Biochemist: The surface this binder covers is a strand of a Flavobacterium acyl-CoA thioesterase, along with the start of a nearby helix.

The target sequence is MNKNPNSTYKIRFTDCDMFGHLNNSRYLDYLINAREDHLKDFYNFDFNEYYKNDLAWVIGSHEITYIKPALFNEIVSIQSTLLHVDIEFLHLETIMMNEEQNQIKAIMRSKLIPINLKTGKKVPHDLQFMAWAKTIENTEVANQGNLQDRIRQLLTDFKVKHN

The starting minibinder is GDRRERLLELLDRLRRDGDIYSIIIDMYDGEVTVRFYRVIDDGRRRSYYYEEYRYDDDGYYRFARRRRFDDEDEFLRFLDRELER

Predicted structure:
């Protein structure tokens, strides 16, 4: 099973500042929306099924590093990865790259917390969800360390590929 | 609503003399803290800044604290500790 799904997106004019650079806040939208697309397209995951049962995920945190600006009208490639899942939270990574996938634009790690929509309170992931999520958990990427360690590894990997 | 819109505005604030290196956003229990990690390079030296904002009861993101680093290793170790939280 592909543990690093990927797709391409066009950076829209209205998401950019007057200099044609993608706004800092809009990186989050592109990255989050890409993960949603990947869950549907690669794993056939249906958020509506959980929503009907008063279950959803909320953002606990985002950690994002900006490396190179994404430009208006540029085609970017976005990869997403589940780093860790347990009964309390999901830990995700999303990477925006150029179309050729040889330059990093930005990388984000996010913690998502399952909640009951009626109470607004944190609930544990159930066993069925846990069994499925473990099949797409990528421990190889997770074992590279924190966000800064990951960036160092990715930059090293890109140098090897393009030498 | 207003909290999200004001968060986006904070994230998009332009800096006249430096780049944002990283942002850490914590949204636990409706409490929002935004931490900026900035690098400023004036052509002769690089300076590193941590800036923290918190969402207050009045509905605004207010400056909480700032810390300057002259040493990149000290700055990155500080960031690494925040990433381990």
């Amino acid at each position: 099973m592909n543990k690093n799904p990927n797709s391409t997106y066009k950076i829209r004019f209205t998401d950019c500042d007057m200099f044609g650079h993608l706004n800092n806040s809009r990186y989050l939208d592109y990255l989050i929306n890409a993960r949603e697309d990947h869950l549907k397209d690669f794993y056939n995951f249906d958020f509506n099924e959980y929503y009907k049962n008063d279950l959803a995920w909320v953002i606990g945190s985002h950690e994002i590093t900006y490396i190179k600006p994404a430009l208006f009208n540029e085609i970017v490639s976005i990869q997403s990865t589940l780093l860790h899942v347990d009964i309390e939270f999901l830990h995700l990574e999303t990477i925006m790259m150029n179309e050729e996938q040889n330059q990093i634009k930005a990388i984000m790690r996010s913690k998502l917390i399952p909640i009951n929509l009626k109470t607004g309170k944190k609930v544990p992931h159930d066993l069925q969800f846990m069994a499925w999520a473990k099949t797409i958990e990528n421990t190889e990427v997770a074992n590279q360390g924190n966000l800064q360690d990951r960036i160092r590894q990715l930059l090293t990997d890109f140098k090897v590929k393009h030498n | 609503g207003d909290r999200r819109e004001r968060l986006l505005e904070l994230l998009d604030r332009l800096r006249r003399d430096g780049d944002i290196y990283s942002i850490i956003i914590d949204m636990y229990d409706g409490e929002v803290t935004v931490r900026f990690y900035r690098v400023i390079d004036d052509g002769r030296r690089r300076s590193y800044y941590y800036e923290e904002y918190r969402y207050d009861d009045d509905g605004y993101y207010r400056f909480a604290r700032r810390r300057r680093f002259d040493d990149e290793d000290e700055f990155l170790r500080f960031l690494d500790r925040e990433l381990e939280r």

How do they meet?

Structural biologist: The binder's first strand pairs with the target strand from Gly60 to Tyr66. Its first helix lies against target Asn23 to Ser25, and its second reaches Gln148. All structures and binding effects here come from a prediction model, with no laboratory measurement behind them.

Biochemist: The first round is D12E. What does binder Asp12 touch?

Structural biologist: From the first helix, it rests against target Asn23 and Ser25, hydrogen bonding to Ser25 and the backbone of Asn24 and Ser25. Glutamate is strongly disfavored by the calculation, and no reliable binding arrangement emerges. The extra methylene probably carries the carboxylate past its partners.

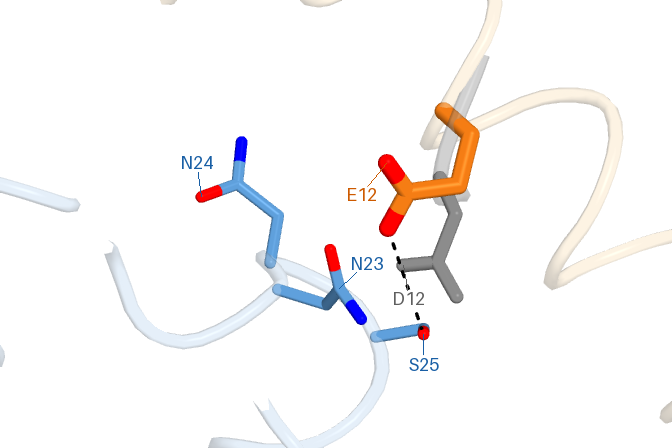
D12E beside target Asn23, Asn24 and Ser25, with the old side chain gray, the new one orange and target residues blue. Here and below, any dashes link polar atoms that lie close in one sampled model; the text goes by what most predictions agree on, which may be fewer bonds.

Biochemist: What about G18R, in the loop before the binder's first strand?

Structural biologist: Gly18 has no lasting target contact. The mutation brings a large predicted loss. Arginine lies against target His21 and hydrogen bonds to it, but binder Asp12 loses its contact with Asn23 and its bond to the Asn24 backbone. The loop may need glycine's flexibility.

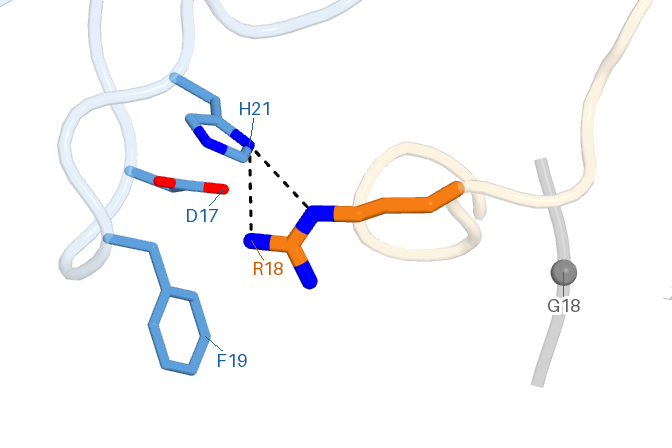
G18R near target Asp17, Phe19 and His21, with the old binder laid onto the new pose.

Biochemist: And Y21F, on that strand?

Structural biologist: Binder Tyr21 contacts target Thr65 and Gln148, hydrogen bonds to Gln148, and pairs with the Tyr66 backbone. With phenylalanine, the modelled interaction gets weaker. The pairing survives and the ring leans on Tyr66, but the Thr65 and Gln148 contacts go, as do some from the binder's second helix. The missing hydroxyl might matter, though the rearrangement clouds that reading.

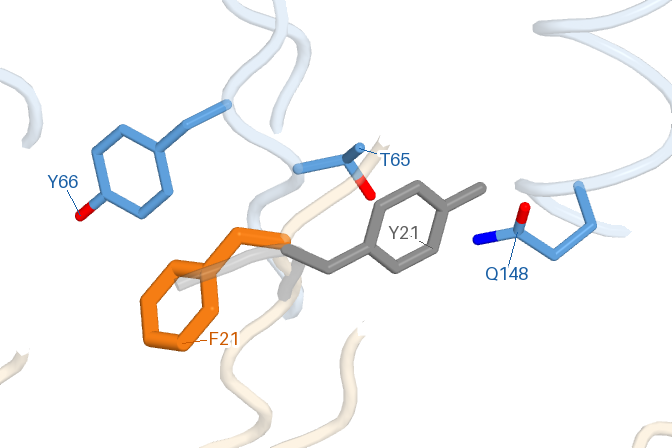
Y21F with target Thr65, Tyr66 and Gln148.

Biochemist: How does Y21S compare?

Structural biologist: It removes the same tyrosine from Thr65 and Gln148, and the design is much less likely to bind, by the model. Serine keeps only the backbone pairing with Tyr66. Binder Leu14 and Arg16 reach target Asn24, while second-helix contacts again drop away. Serine's modest preference for strands may contribute.

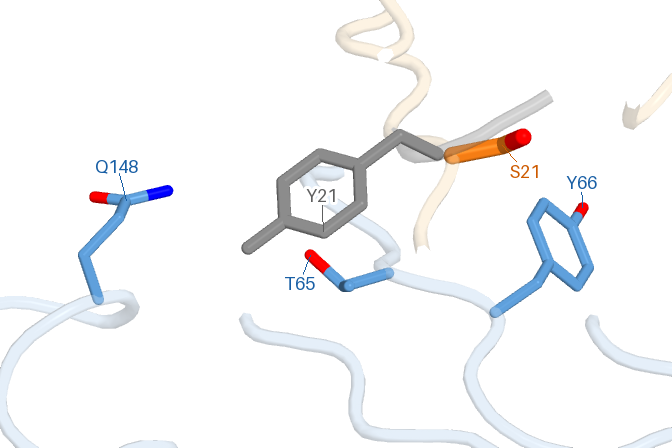
Y21S with target Thr65, Tyr66 and Gln148.

Biochemist: Further along the strand, what does I25Y do?

Structural biologist: Binder Ile25 sits against target His62 and pairs with its backbone. Tyrosine is predicted to be very harmful, leaving no dependable model of the complex. I suspect the ring is too large for a place that suits a compact, branched side chain.

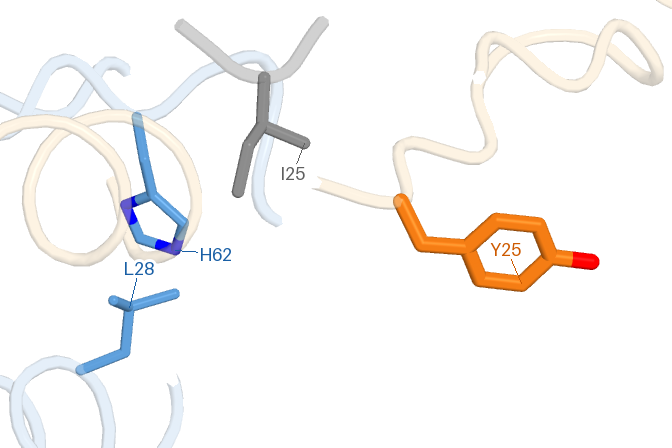
I25Y near target Leu28 and His62, with the variant laid onto the earlier design's pose.

Biochemist: Next door is D26F.

Structural biologist: Binder Asp26 only grazes target Gly60 and Ser61. Even so, the calculation heavily disfavors phenylalanine and settles on no convincing placement. So slight a contact explains little, though a bulky ring might disturb the strand pairing.

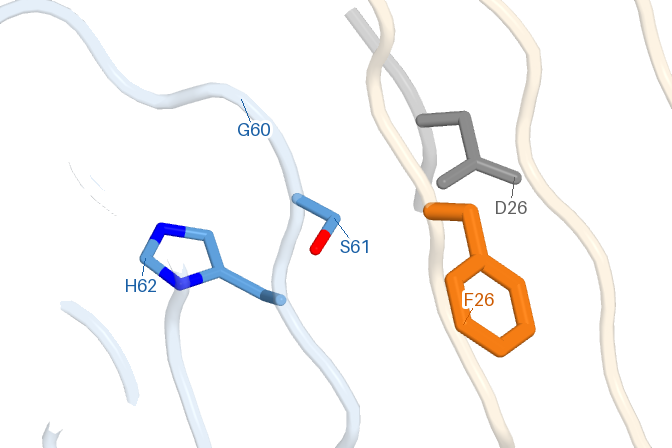
D26F with target Gly60, Ser61 and His62.

Biochemist: What happens with Y21A?

Structural biologist: Again the binder gives up the tyrosine that touches Thr65 and Gln148. This is a predicted gain, and it becomes the best design so far. The binder shifts, with alanine still paired to the Tyr66 backbone. Binder Leu14 and Arg16 hydrogen bond to target Asn24, and Arg16 meets Tyr66. Binder Ile20, Leu79 and Leu83 let go of Tyr66, Gln148 and Glu63, respectively.

So the tyrosine's hydrogen bond is dispensable. A small nonpolar group may suit the shifted arrangement, but serine produces similar contacts, so these cannot explain the difference.

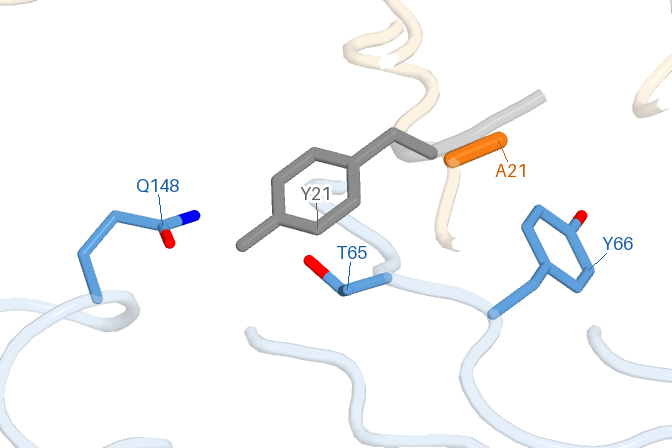
Y21A with target Thr65, Tyr66 and Gln148.

Biochemist: With Ala21 carried forward, how does M27L fare?

Structural biologist: Binder Met27 lies against target Ile59 and pairs with the Gly60 backbone. Leucine makes binding less likely, by the model. Both contacts persist, and binder Tyr28 adds others with target Gly60 and Ile113. The contacts do not account for the loss, although methionine's flexible chain may fit better.

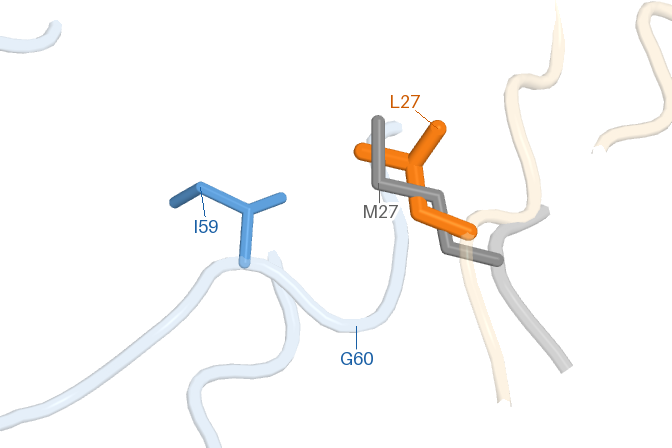
M27L with target Ile59 and Gly60.

Biochemist: And G18R on this alanine-bearing design?

Structural biologist: Binder Gly18 still makes no regular contact with the target. The modelled interaction gets far weaker, and the binder's position becomes uncertain. That is consistent with a loop shape that depends on glycine.

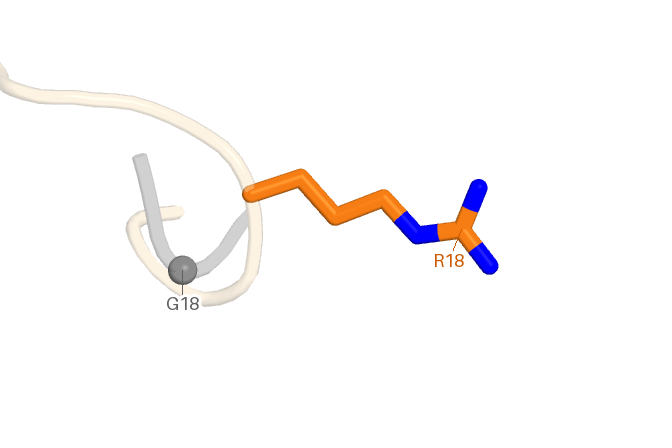
G18R in the binder, with no target residue close enough to be drawn.

Biochemist: In the same loop, what about I20V?

Structural biologist: Binder Ile20 now rests on target Ile67. Valine is disfavored by the calculation. One carbon shorter, it merely brushes Thr65, Tyr66 and Ile67, so it probably gives up useful hydrophobic contact.

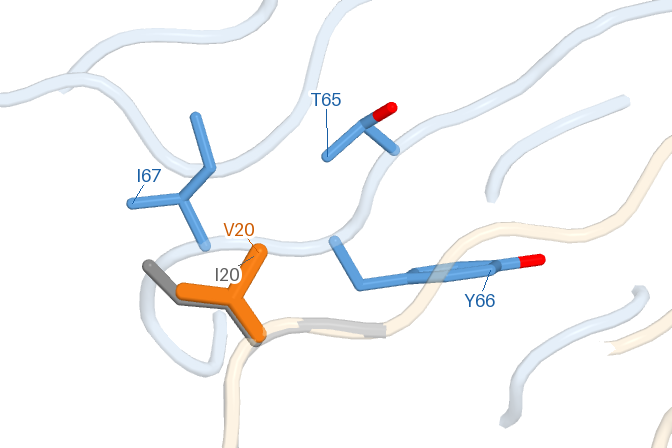
I20V with target Thr65, Tyr66 and Ile67.

Biochemist: R16E reverses a charge in that loop. What does the arginine do?

Structural biologist: Binder Arg16 hydrogen bonds to target Asn24 and lies against Tyr66. Replacing it is predicted to be harmful. Glutamate holds neither partner, and binder Leu14 loses its bond to Asn24. Like charges also approach, binder Arg4 near target Arg26 and binder Asp17 near target Asp17. Arginine's reach and hydrogen bond donors likely help seat the loop.

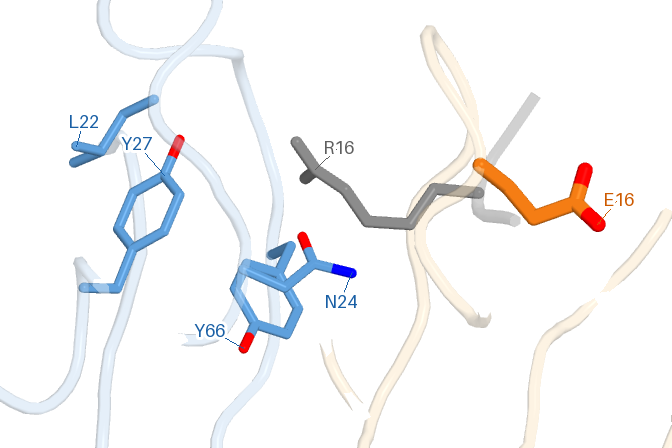
R16E with target Leu22, Asn24, Tyr27 and Tyr66.

Biochemist: Back on the strand, how about A21K?

Structural biologist: Binder Ala21 contributes just its backbone pairing with target Tyr66. Lysine gives a large predicted loss. The pairing remains and binder Arg85 gains a salt bridge to target Glu63, but the Leu14 bond to Asn24 and the Arg16 contact with Tyr66 disappear. A long charged chain may unsettle the neighboring loop.

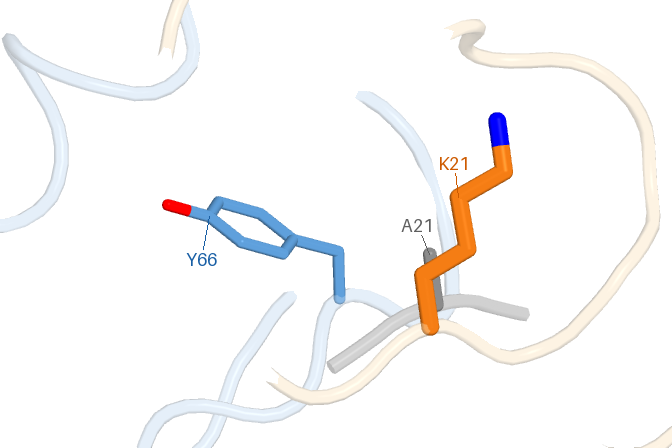
A21K with target Tyr66.

Biochemist: What does D26Q do?

Structural biologist: Binder Asp26 is still only skimming target Gly60 and Ser61. The calculation favors glutamine, making this the best design so far. Its contact is just as faint, so nothing new at the interface explains the gain. Removing the charge may help, and glutamine generally suits strands better than aspartate does.

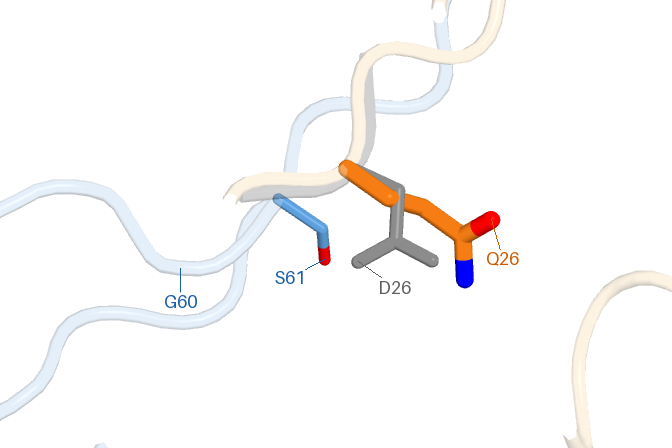
D26Q with target Gly60 and Ser61.

Biochemist: Keeping Ala21 and Gln26, what about L83R in the second helix?

Structural biologist: Binder Leu83 no longer touches the target consistently. With arginine, the modelled interaction weakens. A salt bridge forms to target Glu63, but binder Ile25 loses its side-chain contact with His62. An exposed ion pair may be poor compensation for looser packing along the strand.

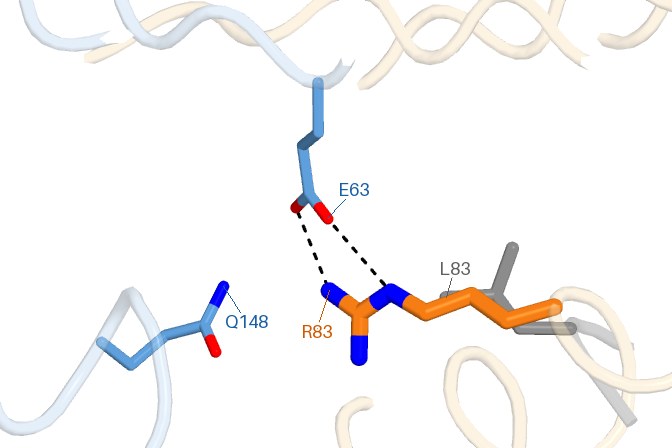
L83R with target Glu63 and Gln148.

Biochemist: And I20M?

Structural biologist: This replaces the binder isoleucine that sits on target Ile67. Binding becomes much less likely, by the model, which finds no trustworthy arrangement. Taken with valine, this suggests that both length and branching matter here.

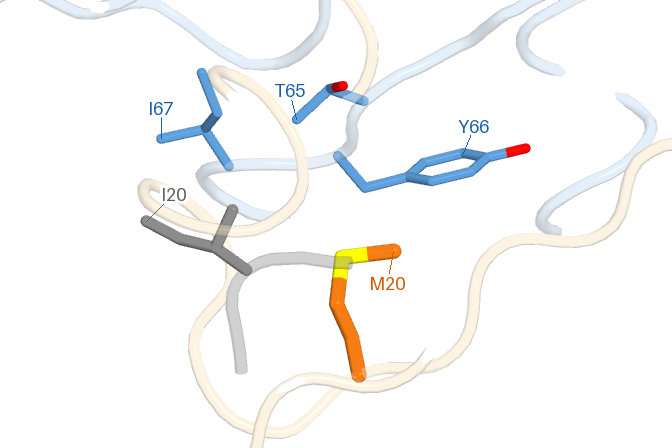
I20M near target Thr65, Tyr66 and Ile67, with the variant laid onto the earlier design's pose.

Biochemist: How does G18R behave with Gln26 present?

Structural biologist: Binder Gly18 remains without a stable partner on the target. The result is a predicted loss, plain this time rather than large. Arginine finds no partner either, again suggesting a cost within the loop itself.

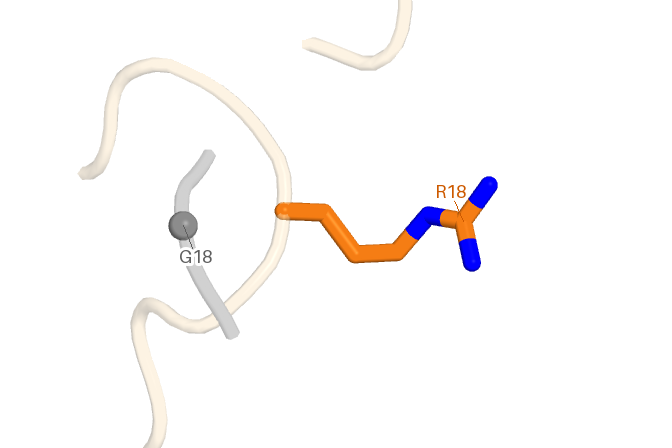
G18R in the Gln26 design, with no target residue near enough to be drawn.

Biochemist: What about Q26F?

Structural biologist: Binder Gln26 makes only glancing contact with target Gly60 and Ser61. Phenylalanine is predicted to be very harmful. It does settle against Ser61, while binder Arg16 and Ser22 add contacts with Asn24 and Thr65. Those additions leave the loss unexplained, though a large hydrophobic ring may be ill suited to this polar spot.

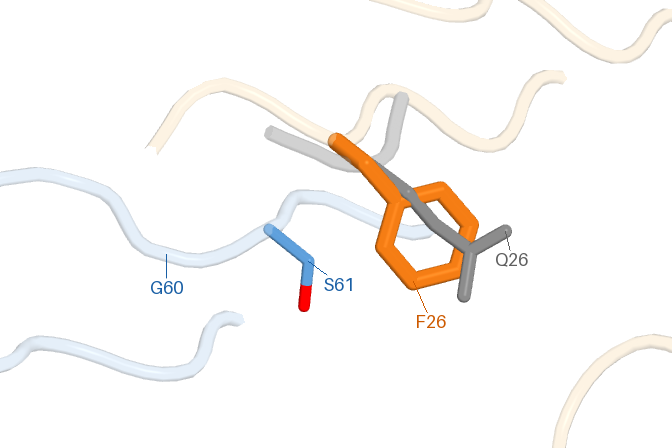
Q26F with target Gly60 and Ser61.

Biochemist: Which design is best overall?

Structural biologist: The one with Y21A+D26Q, which the calculation favors by a wide margin over the start, with a confidently predicted interface.

Its sequence is GDRRERLLELLDRLRRDGDIASIIIQMYDGEVTVRFYRVIDDGRRRSYYYEEYRYDDDGYYRFARRRRFDDEDEFLRFLDRELER

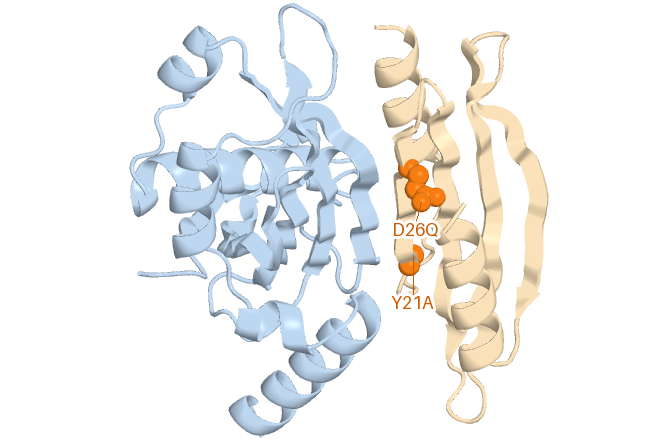
The whole final complex, with the target pale blue, the binder pale orange and the side chains that differ from the start as orange spheres.

Biochemist: So what does this target want from a binder?

Structural biologist: The predictions favor a strand whose positions 21, 23, 25 and 27 pair with the backbone of target Tyr66, Ile64, His62 and Gly60. Among the side chains tried, they prefer alanine at 21, isoleucine at 25, glutamine at 26 and methionine at 27. Binder Ser22 and Tyr37 also hydrogen bond to target Thr65 and Gln148, though neither is varied here.

At the target's Asn23 to Ser25 patch, they favor the short carboxylate of binder Asp12, alongside Leu8 and Leu11 against Ser25. In the binder's loop, they favor Arg16 reaching Asn24 and Tyr66, glycine at 18, and isoleucine at 20 against Ile67.

They argue against aromatic bulk at binder positions 25 and 26, a longer acid at 12, a negative charge at 16, and serine, lysine or phenylalanine at 21. Arginine at 18 or 83 is disfavored too, even when it adds a hydrogen bond or salt bridge.